# A minibinder against a YolD-like protein, side chain by side chain

The starting design was a helical minibinder of 71 residues that lay with its second and third helices against a YolD-like family protein from Shouchella, or possibly one domain of it. All structures and binding effects described here were predicted by computation, and none was measured.

Target sequence: GELDDDRWWKIGEIIMDALNHTLVVRLTYWQDGYYIDKDCHIYKVDELNKRIRIEYGPSDDSKREWIDTRVIYDVQLV

Starting design: NEEERNRRPITPEFERRAWAEMREALKALGPEAMLDALLRFIVLMTEGTVGEVEEFVREVQAEAAEARRRQ

Here is the predicted structure of the unmutated complex.
């Protein structure tokens, strides 16, 4: 895994805040050979399958996606 | 009573304390175990009770102590 344990406690705190207060985050994750940034809401954590559910895009055409936590590089509040 | 106390809502003060305790324990775990514990902690903090969070923090602290002994 590429996850740095020093980084993950900070990321976890941001994920929890975003869930509790419905905050927008900038999620950076690895996909198909590239880092991708998305501004999104996090609205579910699936600890069994180790993934988060995000929603992004315009309000009238939003998309939902599961992101495996092991590909997450960074999460920041926007 | 203890059951009623354990079911009370998560307060900001409790959250700060529980997070600080979890953060210290997580430092002793490897990346996979740390992530597993963190995700469950987040779910318990958002959907669980004070008692469930306290019990889980104690479990992770015990795991952390064991990990330190193996070093």
């Amino acid at each position: 895994g590429e996850l740095d344990d020093d980084r993950w406690w900070k990321i976890g705190e941001i994920i929890m805040d975003a869930l509790n207060h419905t905050l927008v985050v900038r999620l950076t994750y690895w996909q198909d050979g590239y880092y991708i940034d998305k501004d999104c809401h996090i609205y579910k954590v699936d600890e069994l399958n180790k993934r988060i559910r995000i929603e992004y895009g315009p309000s009238d055409d939003s998309k939902r996606e599961w992101i495996d936590t092991r590909v997450i590089y960074d999460v920041q509040l926007v | 009573n203890e059951e009623e106390r354990n079911r009370r809502p998560i307060t900001p003060e409790f959250e700060r304390r529980a997070w600080a305790e979890m953060r210290e324990a997580l430092k002793a775990l490897g990346p996979e175990a740390m992530l597993d514990a963190l995700l469950r902690f987040i779910v318990l903090m958002t959907e669980g009770t004070v008692g469930e969070v306290e019990e889980f923090v104690r479990e992770v602290q015990a795991e952390a102590a064991e990990a330190r002994r193996r070093q």

From binder helix 2, W19 covered target W9, G12, E13 and M16, with E15 and R23 on either side. Helix 3 supplied the rest. Its M34, L35 and L38 gathered around target W8, its I42 and M45 met target M16, and its L39 and V43 lay near target E47. Binder D36 and R40 formed salt bridges with target K50 and E47, respectively.

## 1. L to R at position 35

Replacing L with R at position 35 ranked higher than the start, and this variant became the current lead. Both side chains rested on target W8, so the contacts did not explain the gain. Arginine may have kept a hydrocarbon stem against the ring while offering water a charged tip.

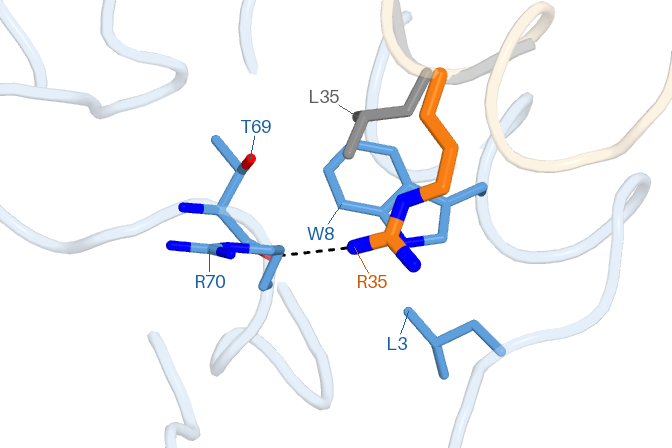
L to R at position 35 near target W8, T69 and R70, with the old side chain gray, the new one orange and target residues blue. Each close-up shows one of several predicted models, with close polar atoms joined by dashes; the description keeps to bonds found in a majority of the models.

## 2. L to W at position 39

The variant with L to W at position 39 ranked lower than the current lead. Leucine had touched target V45, E47, K50 and T69. Tryptophan gave up E47 and K50 and reached target W8, I15, I52 and I72, while binder D36 lost its packing against K50. The large ring perhaps gained hydrophobic surface at the expense of the surrounding fit.

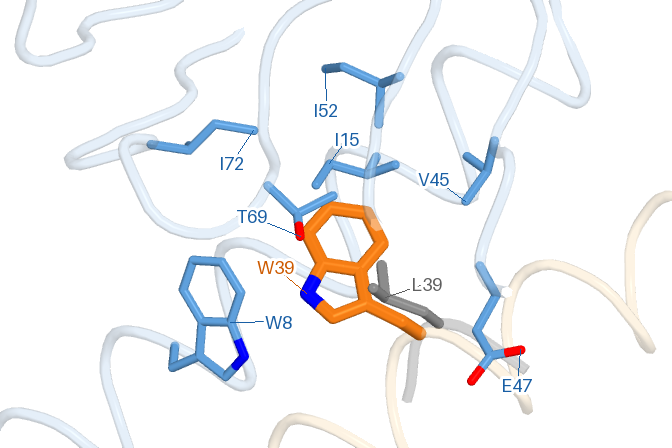
L to W at position 39, among target W8, I15, V45, I52 and I72.

## 3. M to R at position 34, R to L at position 35

Combining M to R at position 34 with R to L at position 35 ranked lower. Binder R34 made a salt bridge with target D5 but lost methionine's packing on target D5 and W8. Since the second replacement undid the earlier gain, the decline could not be assigned to R34.

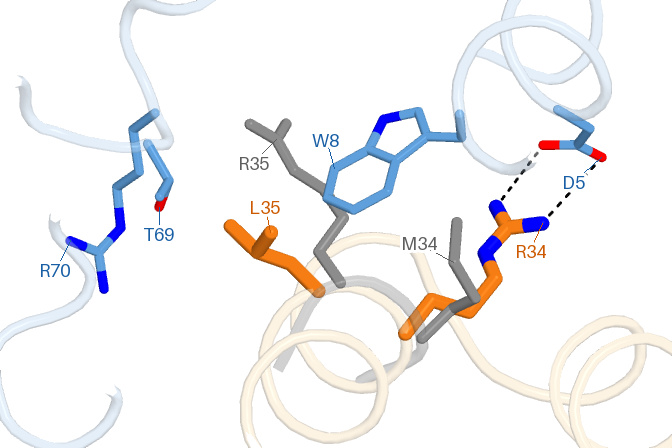
M to R at position 34 and R to L at position 35, beside target D5 and W8.

## 4. R to G at position 35

With R to G at position 35, the design ranked lower. Glycine only grazed target W8, and packing also disappeared between binder D36 and target K50 and between binder I42 and target I15. Losing the side chain probably uncovered the ring, and glycine's flexibility may have loosened helix 3.

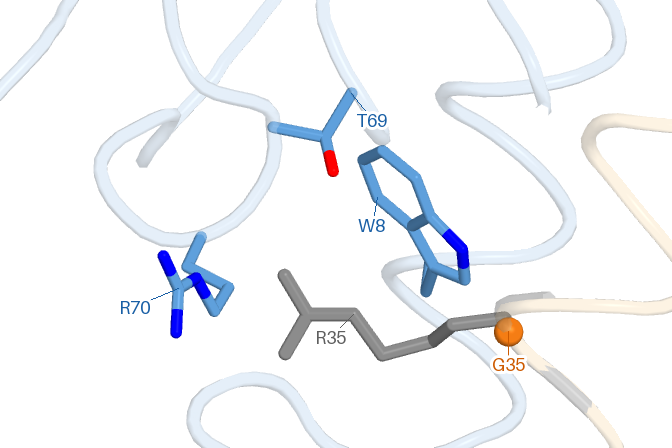
R to G at position 35, with target W8, T69 and R70.

## 5. I to Y at position 42

The replacement of I with Y at position 42 ranked far lower. Isoleucine had fitted against G12, I15 and M16 on a target helix, where glycine's lack of a side chain allowed a close approach. The variant could not be placed reliably on the target, so crowding by the tyrosine ring was only an inference.

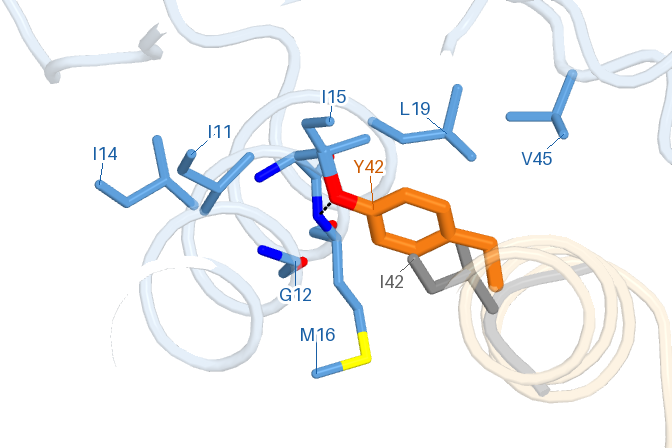
I to Y at position 42, facing target G12, I15 and M16.

## 6. L to P at position 38

Changing L to P at position 38 ranked far lower, and no dependable model of the complex emerged. In the current lead, this leucine lay against target W9. Proline lacks the backbone hydrogen needed within a helix, so it likely distorted helix 3 as well as removing that packing.

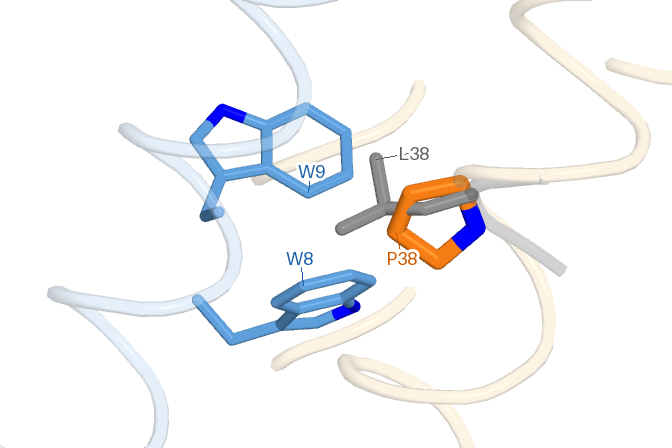
L to P at position 38, next to target W8 and W9.

## 7. W to N at position 19, I to Y at position 42

Together, W to N at position 19 and I to Y at position 42 ranked far lower. Both original residues had covered target G12 and M16, and the variant's position on the target was uncertain. Binder Y42 had already caused a large drop alone, which left the effect of asparagine unresolved.

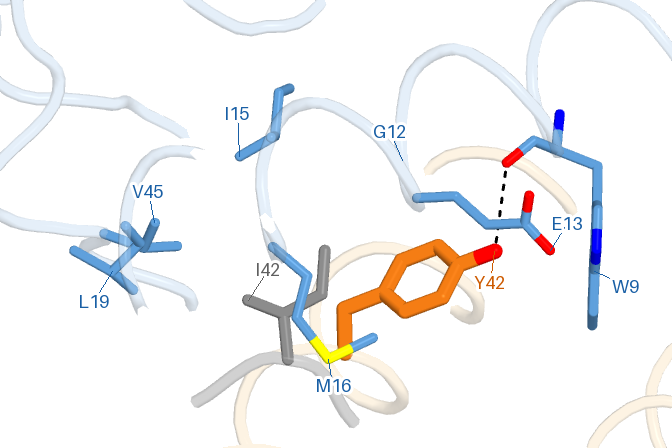
I to Y at position 42, with target W9, G12, I15 and M16.

## 8. L to Y at position 38

A variant carrying L to Y at position 38 ranked far lower, without a trustworthy bound arrangement. Tyrosine suits a helix much better than proline does, so the likelier difficulty here was fitting a long, polar-tipped ring into leucine's space beside target W9.

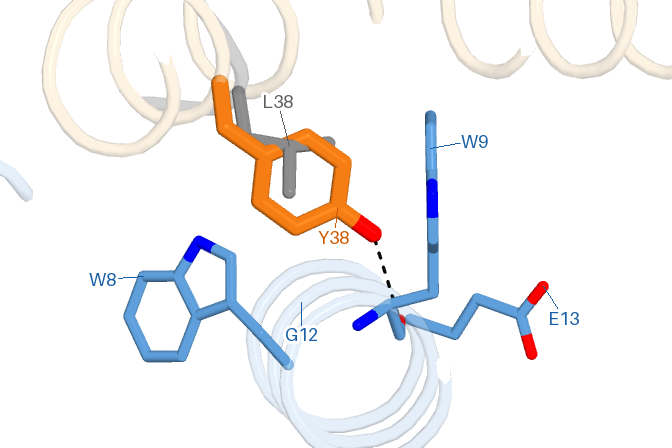
L to Y at position 38, near target W8, W9, G12 and E13.

## 9. E to F at position 15, L to I at position 38

The pairing of E to F at position 15 with L to I at position 38 ranked lower. Phenylalanine kept the contact with target M16 and removed a negative charge near target D17, while isoleucine still met target W9. These contacts offered no explanation. Isoleucine's weaker preference for helices may have mattered, but neither replacement was tested alone.

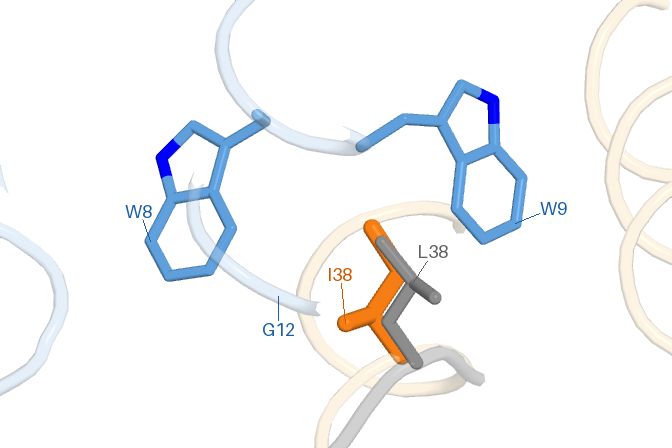
L to I at position 38, with target W8, W9 and G12.

## 10. R to V at position 23

Exchanging R for V at position 23 ranked lower. Valine still touched target W9 but could not keep arginine's salt bridge with target D6, and binder M22 and L26 both came away from W9. The short, branched side chain seemed to unsettle this stretch of helix 2.

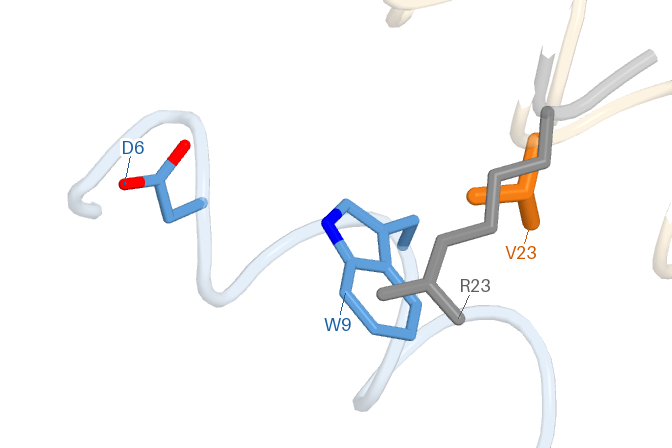
R to V at position 23, beside target D6 and W9.

## 11. W to L at position 19, M to F at position 34

The variant with W to L at position 19 and M to F at position 34 ranked far higher and became the current lead, retaining R35. Binder L19 kept target W9 and M16 but released G12 and E13, and binder F34 met target D5 and W8 as methionine had. Nearby, binder L38 gained target G12, while binder L39 lost target V45 and E47.

A smaller residue at 19 may have let helix 3 settle closer to the target helix, and phenylalanine may have matched target W8 better. The credit belonged to the pair, since no variant separated them.

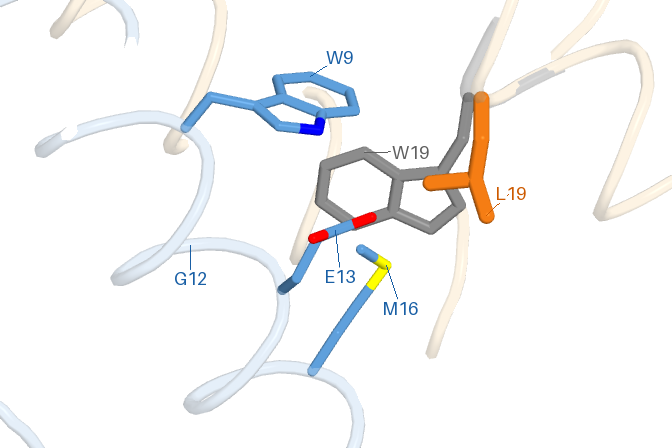
W to L at position 19, opposite target W9, G12, E13 and M16.

## 12. R to K at position 23

Replacing R with K at position 23 ranked about level with the current lead and was not kept. Lysine stayed on target W9 without the salt bridge to target D6, and binder F41 gained contact with target M16. Set beside the valine result, this suggested that a long, flexible, positive side chain mattered more than that particular bridge.

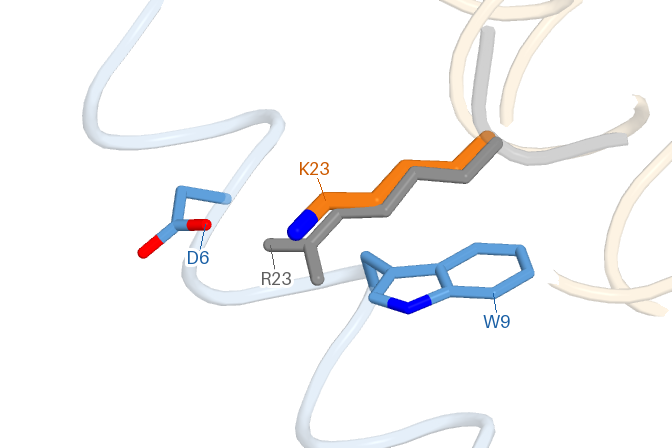
R to K at position 23, with target D6 and W9.

## 13. R to W at position 23, R to V at position 35

With R to W at position 23 and R to V at position 35, the design ranked far lower. The two arginines had rested on target W9 and W8, respectively, and the variant gave no reliable interface to inspect. A bulky ring beside W9 was a plausible cause, though not an isolated one.

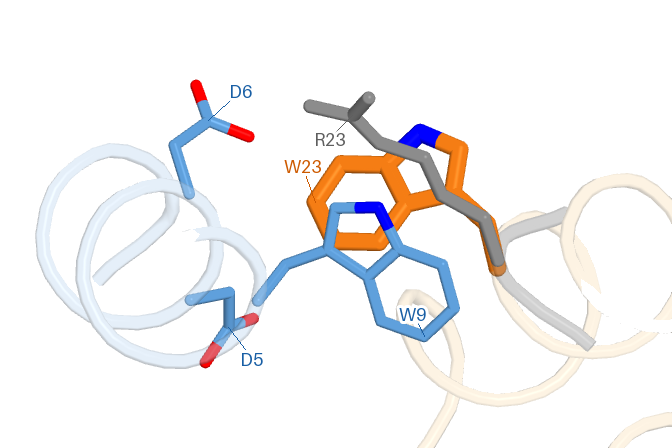
R to W at position 23, near target D5, D6 and W9.

## 14. E to K at position 15, L to F at position 39

Introducing E to K at position 15 and L to F at position 39 left the ranking about the same, so the current lead stood. Neither residue at 15 held a persistent target contact. Phenylalanine kept target T69 and traded target K50 for W8, I15 and V45, while binder L38 and F41 picked up target W8 and M16, respectively. The wider hydrophobic contact brought no net predicted benefit.

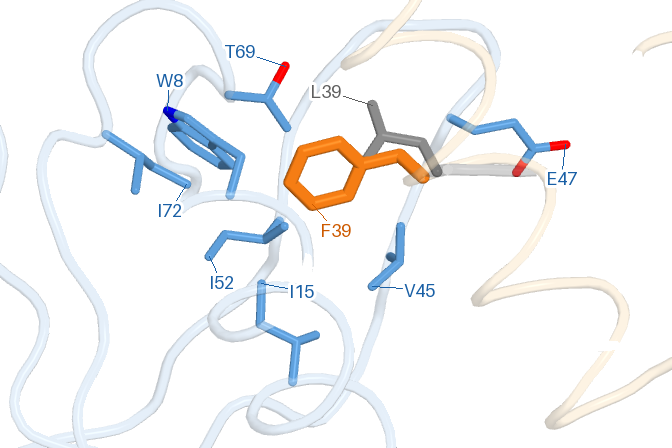
L to F at position 39, among target W8, I15, V45 and T69.

## 15. A to P at position 33

The variant with A to P at position 33 ranked alongside the current lead and was not carried forward. Neither residue consistently reached the target. Unlike position 38, this site lay near the beginning of helix 3, where proline was probably easier to accommodate.

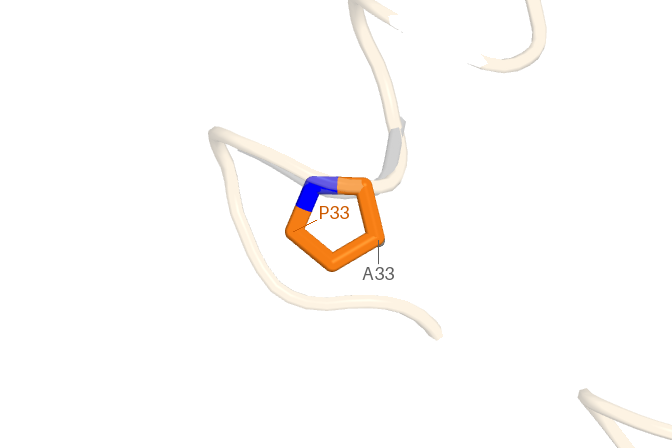
A to P at position 33, with no target residue near enough to draw.

## 16. R to V at position 35, D to Q at position 36

Changing R to V at position 35 and D to Q at position 36 ranked about the same, and neither was retained. Valine stayed against target W8. Glutamine replaced the salt bridge to target K50 with packing and hydrogen-bonded to the backbone of target E47. Binder L38 gained target W8, and binder L39 regained target V45 and E47. Either both replacements were tolerated or one offset the other.

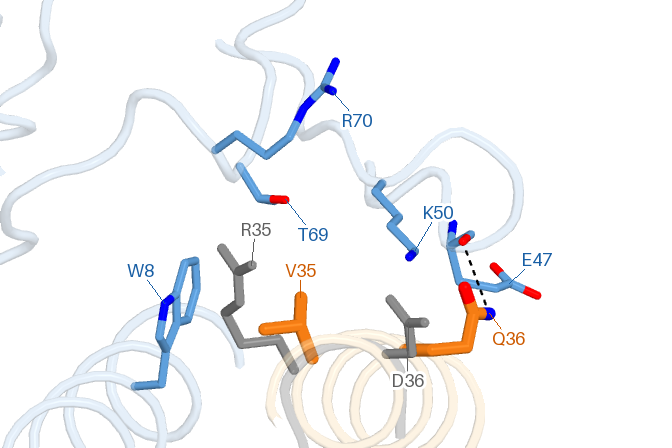
R to V at position 35 and D to Q at position 36, with target W8, E47 and K50.

## The final design and what the target wants

The best design was variant 11, which ranked far higher than the start. It carried W to L at position 19, M to F at position 34 and L to R at position 35, and its interface was predicted with confidence.

Final design: NEEERNRRPITPEFERRALAEMREALKALGPEAFRDALLRFIVLMTEGTVGEVEEFVREVQAEAAEARRRQ

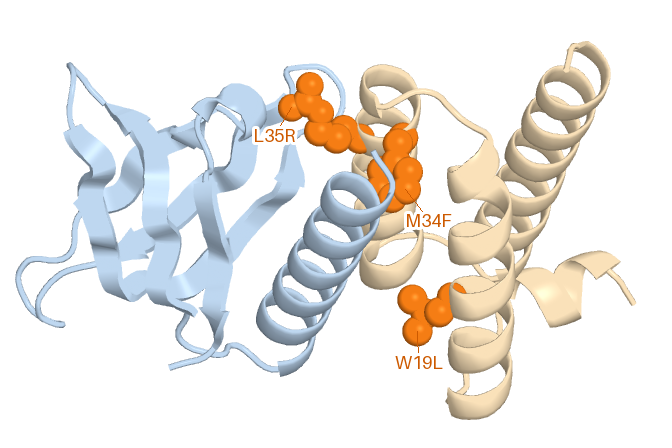
The whole final complex, with the target pale blue, the binder pale orange and the side chains that differ from the start as orange spheres.

The predictions favored moderately sized aliphatic side chains against the target helix bearing W9, G12, I15 and M16, supplied by binder L19, L38 and I42. Around target W8, they favored aromatic F34, tested only together with L19, and R35, although valine served there in company with Q36. Binder position 23 did best with a long, positive residue beside target W9, and leucine sufficed at 39. Binder D36, R40 and E47 complemented the charges of target K50, E47 and K44, though the first of these bridges appeared replaceable.

The predictions argued most strongly against tyrosine at binder positions 38 or 42 and proline at 38, and also against glycine at 35, valine at 23 and tryptophan at 39. Overall, they appeared to favor a close fit between intact helices over added bulk.